# Nanobody designs against a serine/threonine protein kinase from Mycolicibacterium insubricum

Target sequence: MLPPGIDGNGCAPDTAGSTQPSIVCKGSGTAGDPSRLTLTGAGDKAGLDAAFNQVVNRTKVVLCPGNIQSPGPWRRSAAPQVSAGTLMCGWQDKTPVVAWTDESRLLVVVAEGAPGVDALTALYRWWTTHS

Starting nanobody, numbered sequentially along the chain: QVQLVESGGGLVQTGGSLRLSCAASGRIDSNYIMGWFRQAPGKEREFVSSISWSGGYTFYANSVKGRFTISRDNAKNTVYLQMNSLKAEDTAVYYCAARSGPIAGPFDPIGVDYWGQGTQVTVSS

The predicted pose of the binder on its target:
């Protein structure tokens, strides 16, 4: 299942040896949008955490823009008392990355942006409207 | 489309109290968290407080905890900020904000959907 606000028209199954179902979506080309979005489904919470930790382990983790804890909990504005999952901001080489879990859907989502000076902030701003 | 209009600002002595109001026009529903930011001259806009639609989840910046109380009246589509024990450092333009969608940490300004025009609060000794 896609996160809210994501059109599935540019998505295809990921065949790269995963034991979990994965979908890779290409970006729209709009400035600030991700260039690549990868969605991985997990069978349970333990599998979700393991999949997310693999992303974290290959990422140079930094605070999210605005000095937000990373990795750290995120929540929906409609139900802010309950954590919806874990969010991480960082870099994979020159590529900005915003990655998060959606615990209710057992999804790990990895958004990759184009490189650039303010690229992580732009990608994070995209995340604030697409989760 | 939502418009946010703040009122209740003014001049007050140190130790005094003020109550700010933020009236929302247009459709605000359970998808929105609302809050207050402030900006002193020459400084960046900073988070003050936020409140969920139900009123059951509130958050305060450390600098205002125990002195400020946020509340809301959904029938009037209005959010309030009761400011007690005011200090000179509280002098700023106070902005109402509304945001929907995902939130990490405090209600930071990057994700705000709608801003009010601001109301001046001046605390004099």

Both the target–binder structures and the binding outcomes drawn from them are computed, not measured.

## 1. I33L

The binder's I33, in CDR1, only grazes target S77. Is I33L predicted to improve or worsen binding?

Result: Improve it. L33 rests against target loop residues S77 and P80. Leucine branches farther from the backbone than isoleucine, which probably helps it reach this surface. I33L joins the parent sequence, the best design so far.

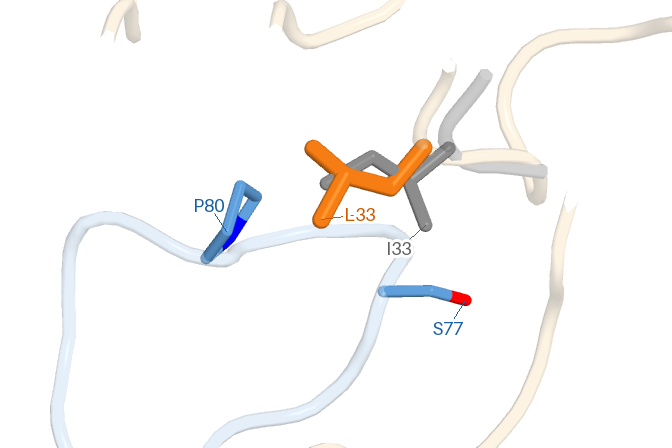
I33L beside target S77 and P80, with the old side chain gray, the new one orange and target residues blue. The close-ups each come from a single predicted structure, whose polar contacts are dashed; only those that persist from model to model count as bonds in the text.

## 2. G101K

In CDR3, G101 hydrogen-bonds through its backbone to target S77, including the S77 backbone. What is the expected binding outcome of G101K?

Result: Probably much diminished binding. K101 keeps a bond to S77 and touches target T128 and T129, but the backbone-to-backbone bond disappears, as does binder P102's contact with T128. Making room for a side chain likely displaces the loop.

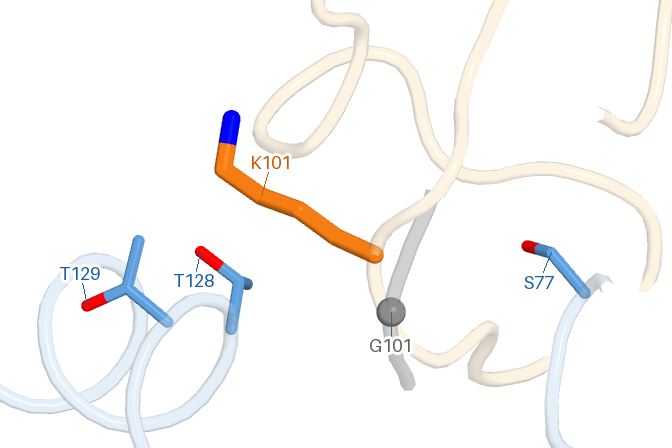
G101K with target S77, T128 and T129.

## 3. S52M

The binder's S52, in CDR2, lies against target P80. Does S52M leave predicted binding intact?

Result: No, it impairs it severely, and the model cannot place the binder reliably. Methionine may be too large for the space beside the proline ring.

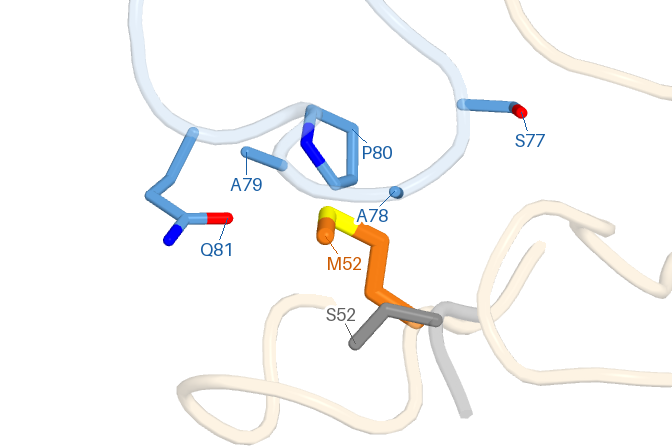
S52M laid onto the parent's pose, with target S77, A78, A79, P80 and Q81.

## 4. S30R

S30 in CDR1 makes only glancing contact with target A78. Is S30R predicted to bind better or worse than the parent sequence?

Result: Neither; binding looks about equal. R30 also just brushes A78, suggesting a peripheral position where a long, charged side chain can face solvent. The parent sequence keeps serine.

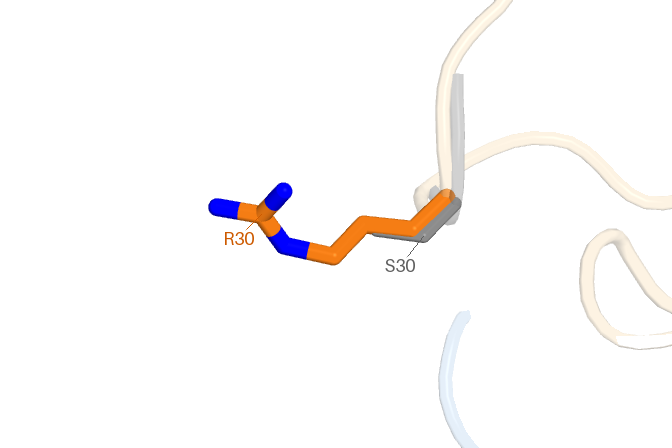
S30R, with no target residue close enough to be drawn.

## 5. G101Y

The parent sequence still has G101, whose backbone pairs with target S77. Is G101Y a neutral change for predicted binding?

Result: No, it is highly detrimental, leaving no dependable bound arrangement. As with lysine, the added bulk probably interferes with the close approach of the two backbones.

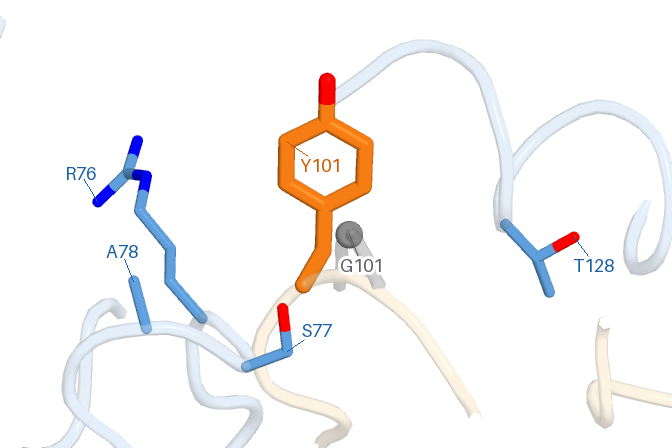
G101Y laid onto the parent's pose, with target R76, S77, A78 and T128.

## 6. R99G

In the parent sequence, R99 of CDR3 lightly touches target S77 and T128. Should R99G improve or worsen computed binding?

Result: Worsen it greatly, and the binder's placement becomes uncertain. Arginine's faint contacts do not explain so large a loss. Its side chain may support CDR3, which glycine would leave more flexible.

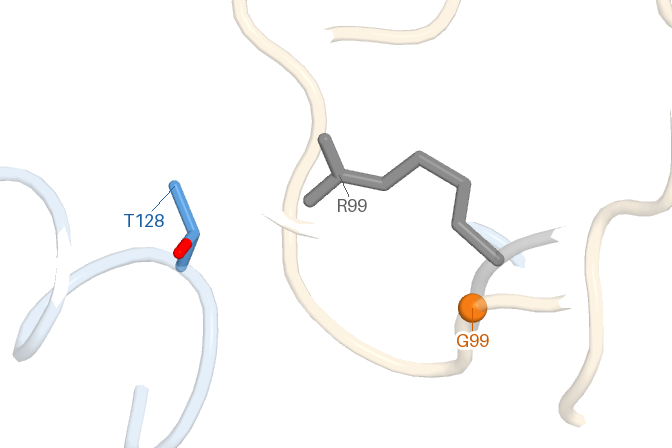
R99G with target T128.

## 7. R99K

R99K replaces the same arginine, with its light contacts to target S77 and T128, by another positively charged residue. What is the expected binding outcome?

Result: Probably improved binding. K99 hydrogen-bonds through its backbone to S77 and also bonds to the side chain and backbone of T128, although binder D108 loses contact with target I68. Lysine's compact amino group seems to fit the T128 oxygens better than arginine's broad guanidinium. The parent sequence becomes I33L/R99K.

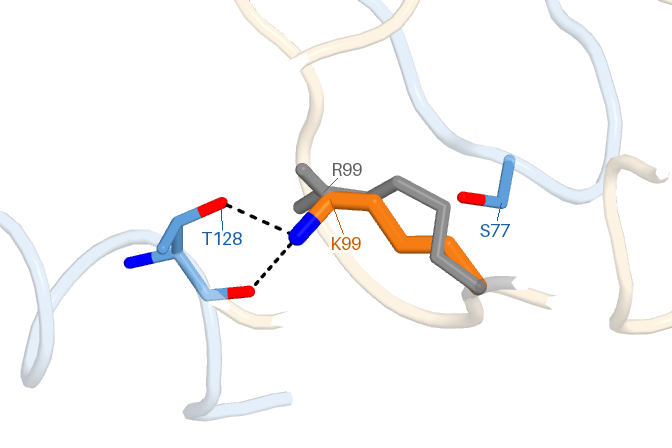
R99K with target S77 and T128.

## 8. P102G

P102 in CDR3 nestles against target W74, W127, T128 and H130, and its backbone hydrogen-bonds to T128. Does P102G leave modelled binding intact?

Result: No, it impairs it badly, and no trustworthy complex emerges. Glycine removes a ring that both faces the tryptophans and stiffens the loop, and either loss could matter.

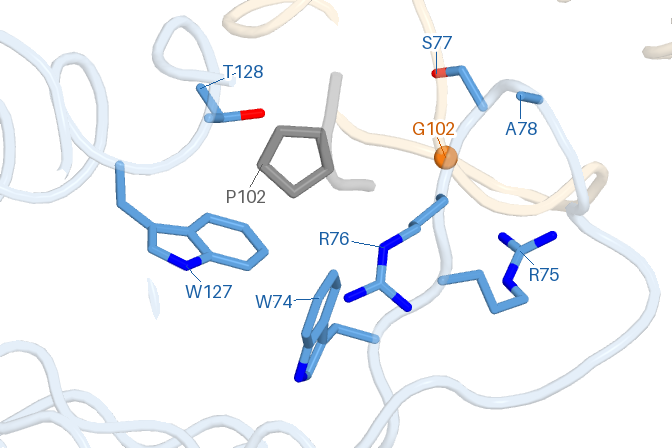
P102G laid onto the parent's pose, with target W74, R75, R76, S77, A78, W127 and T128.

## 9. K99Q

The binder's K99 hydrogen-bonds to target S77 and T128. Is K99Q expected to bind better or worse than the parent sequence?

Result: Worse. Q99 retains the backbone bond to S77 but none to T128. Binder Y57 also loses its bond to target R75, and binder G101 its backbone pairing with S77. Shorter, uncharged glutamine apparently cannot hold T128 as lysine does, so K99 stays.

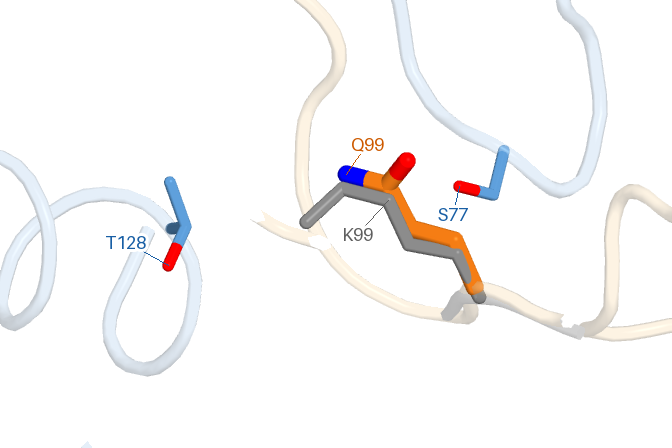
K99Q with target S77 and T128.

## 10. F107R

F107 in CDR3 has no persistent contact with the target. Is F107R neutral as far as predicted binding goes?

Result: No, it is very detrimental, and the model finds no convincing way to seat the binder. Target contacts do not account for this. The aromatic ring may brace CDR3 from within the nanobody, a role poorly suited to charged arginine.

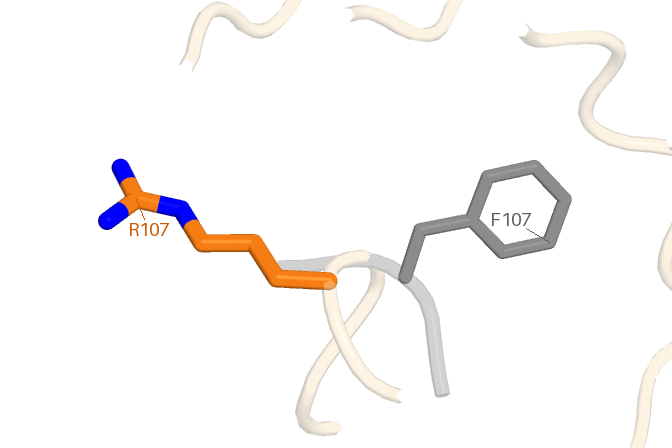
F107R laid onto the parent's pose, with no target residue close enough to be drawn.

## 11. D108N

D108 in CDR3 leans on target Y124 and hydrogen-bonds to it. Does the model have D108N improving or worsening binding?

Result: Improving it. N108 keeps the bond to Y124, adds one to the backbone of target P65 and touches target I68, while binder P106 loses a backbone bond to target R75. Asparagine can donate a hydrogen bond to a backbone carbonyl, which charged aspartate cannot, and this likely explains the gain. The parent sequence becomes I33L/R99K/D108N.

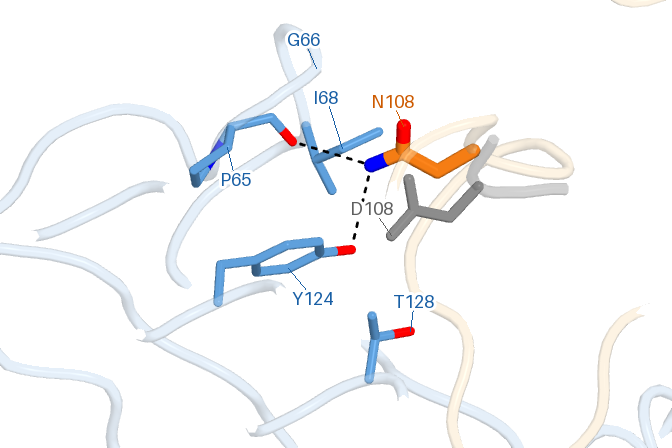
D108N with target P65, G66, I68, Y124 and T128.

## 12. P102L

The binder's P102 now sits against target W74, W127, T128 and S131, with its backbone bonded to T128. What is the expected binding outcome of P102L?

Result: Probably far weaker binding, with the binder's position unresolved. Since both glycine and nonpolar leucine fare badly, the site likely depends on proline's compact shape or its restraint of the backbone.

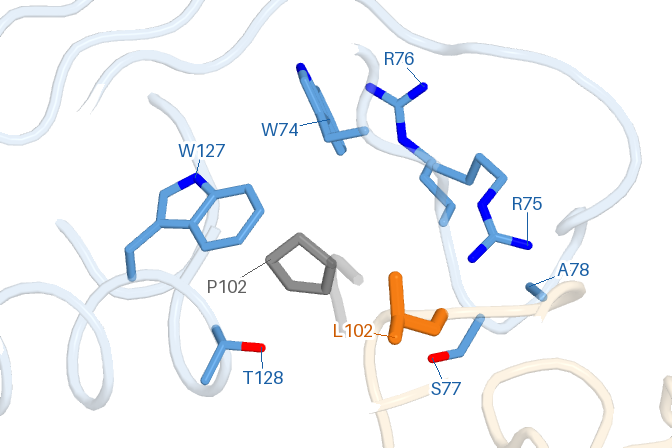
P102L laid onto the parent's pose, with target W74, R75, R76, S77, A78, W127 and T128.

## 13. N31Y

N31 in CDR1 skims target S77 and A78 in the parent sequence. Does N31Y leave predicted binding intact?

Result: No, it impairs it. Y31 gains a hydrogen bond from its backbone to S77, so the contacts do not explain the decline. The large ring may be awkward to accommodate here. N31 is retained.

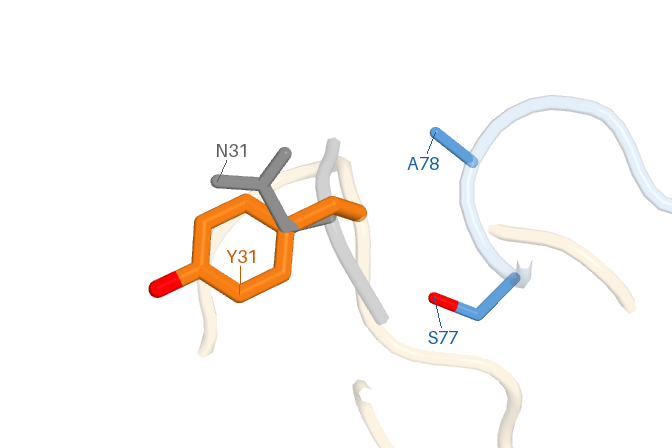
N31Y with target S77 and A78.

## 14. G101R

G101R puts a long, basic side chain on the glycine whose backbone bonds to target S77. Is it predicted to bind better or worse than the parent sequence?

Result: Far worse, with no well-defined complex. Lysine, tyrosine and arginine all point to a lack of room between the target's S77 loop and T128 helix, though small replacements remain untested.

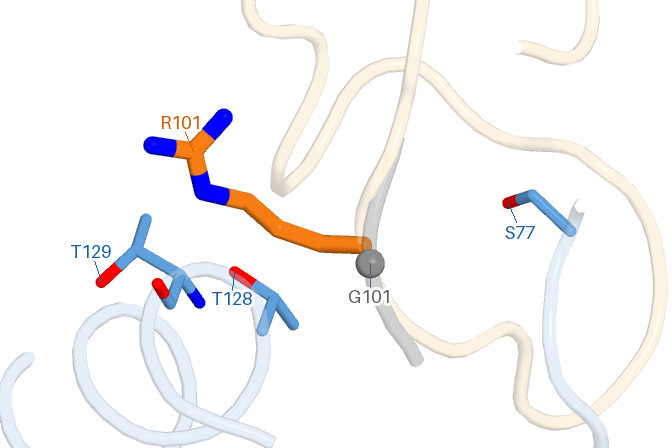
G101R with target S77, T128 and T129.

## 15. S52T

S52T adds a methyl group to the binder serine that contacts target P80. Is this a neutral change for computed binding?

Result: No, it is detrimental, though less so than methionine. T52 still meets P80, binder N31 gains a backbone pairing with target A78, and binder F59 reaches target Q81. However, K99's backbone bond to target S77, G101's pairing with the S77 backbone and N108's bond to target P65 are lost. Even a little extra bulk seems to shift the binder at CDR3's expense, so S52 stays.

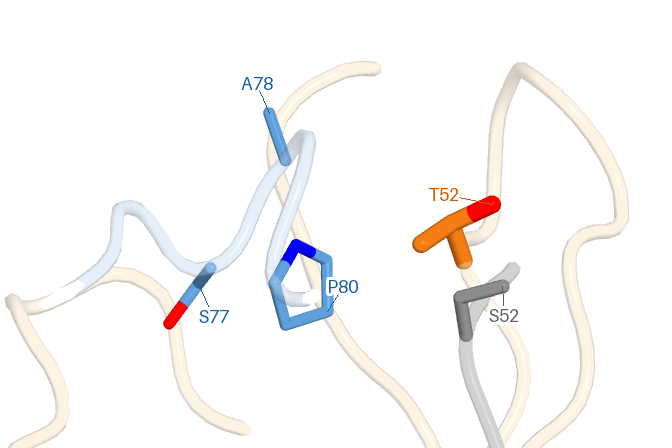
S52T with target S77, A78 and P80.

## The final design

The best design is I33L/R99K/D108N. It has a confidently modelled interface and is predicted to bind far better than the starting nanobody.

Final sequence: QVQLVESGGGLVQTGGSLRLSCAASGRIDSNYLMGWFRQAPGKEREFVSSISWSGGYTFYANSVKGRFTISRDNAKNTVYLQMNSLKAEDTAVYYCAAKSGPIAGPFNPIGVDYWGQGTQVTVSS

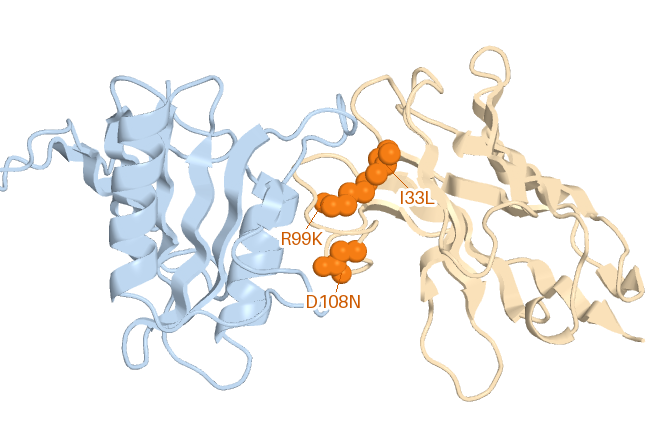
The final complex, with the target pale blue, the binder pale orange and the side chains that differ from the start as orange spheres.

## What the target wants

The predictions favor a CDR3 that fits closely between the target's R75–S77 loop and the helix bearing Y124, W127 and T128. In the binder, that means lysine at 99 to bond with T128, glycine at 101 to pair with the S77 backbone, proline at 102 against the tryptophans, and asparagine at 108 to link P65 and Y124. Beside target P80, they favor leucine at 33 and a small serine at 52.

Other binder residues contribute contacts but are never varied. Y57 meets target R75, P80 and Q81, the I103 and G105 backbones bond to R75, A104 lies on W127, and I110 rests against P65, Y124 and R125.

The predictions disfavor added bulk at binder positions 52 and 101, tyrosine at 31, glycine or glutamine at 99, and glycine or leucine at 102. They also favor keeping F107 over arginine, despite its lack of steady target contact. Overall, they reward replacements of similar size that refine the fit while preserving CDR3's shape and its backbone bonds to target S77.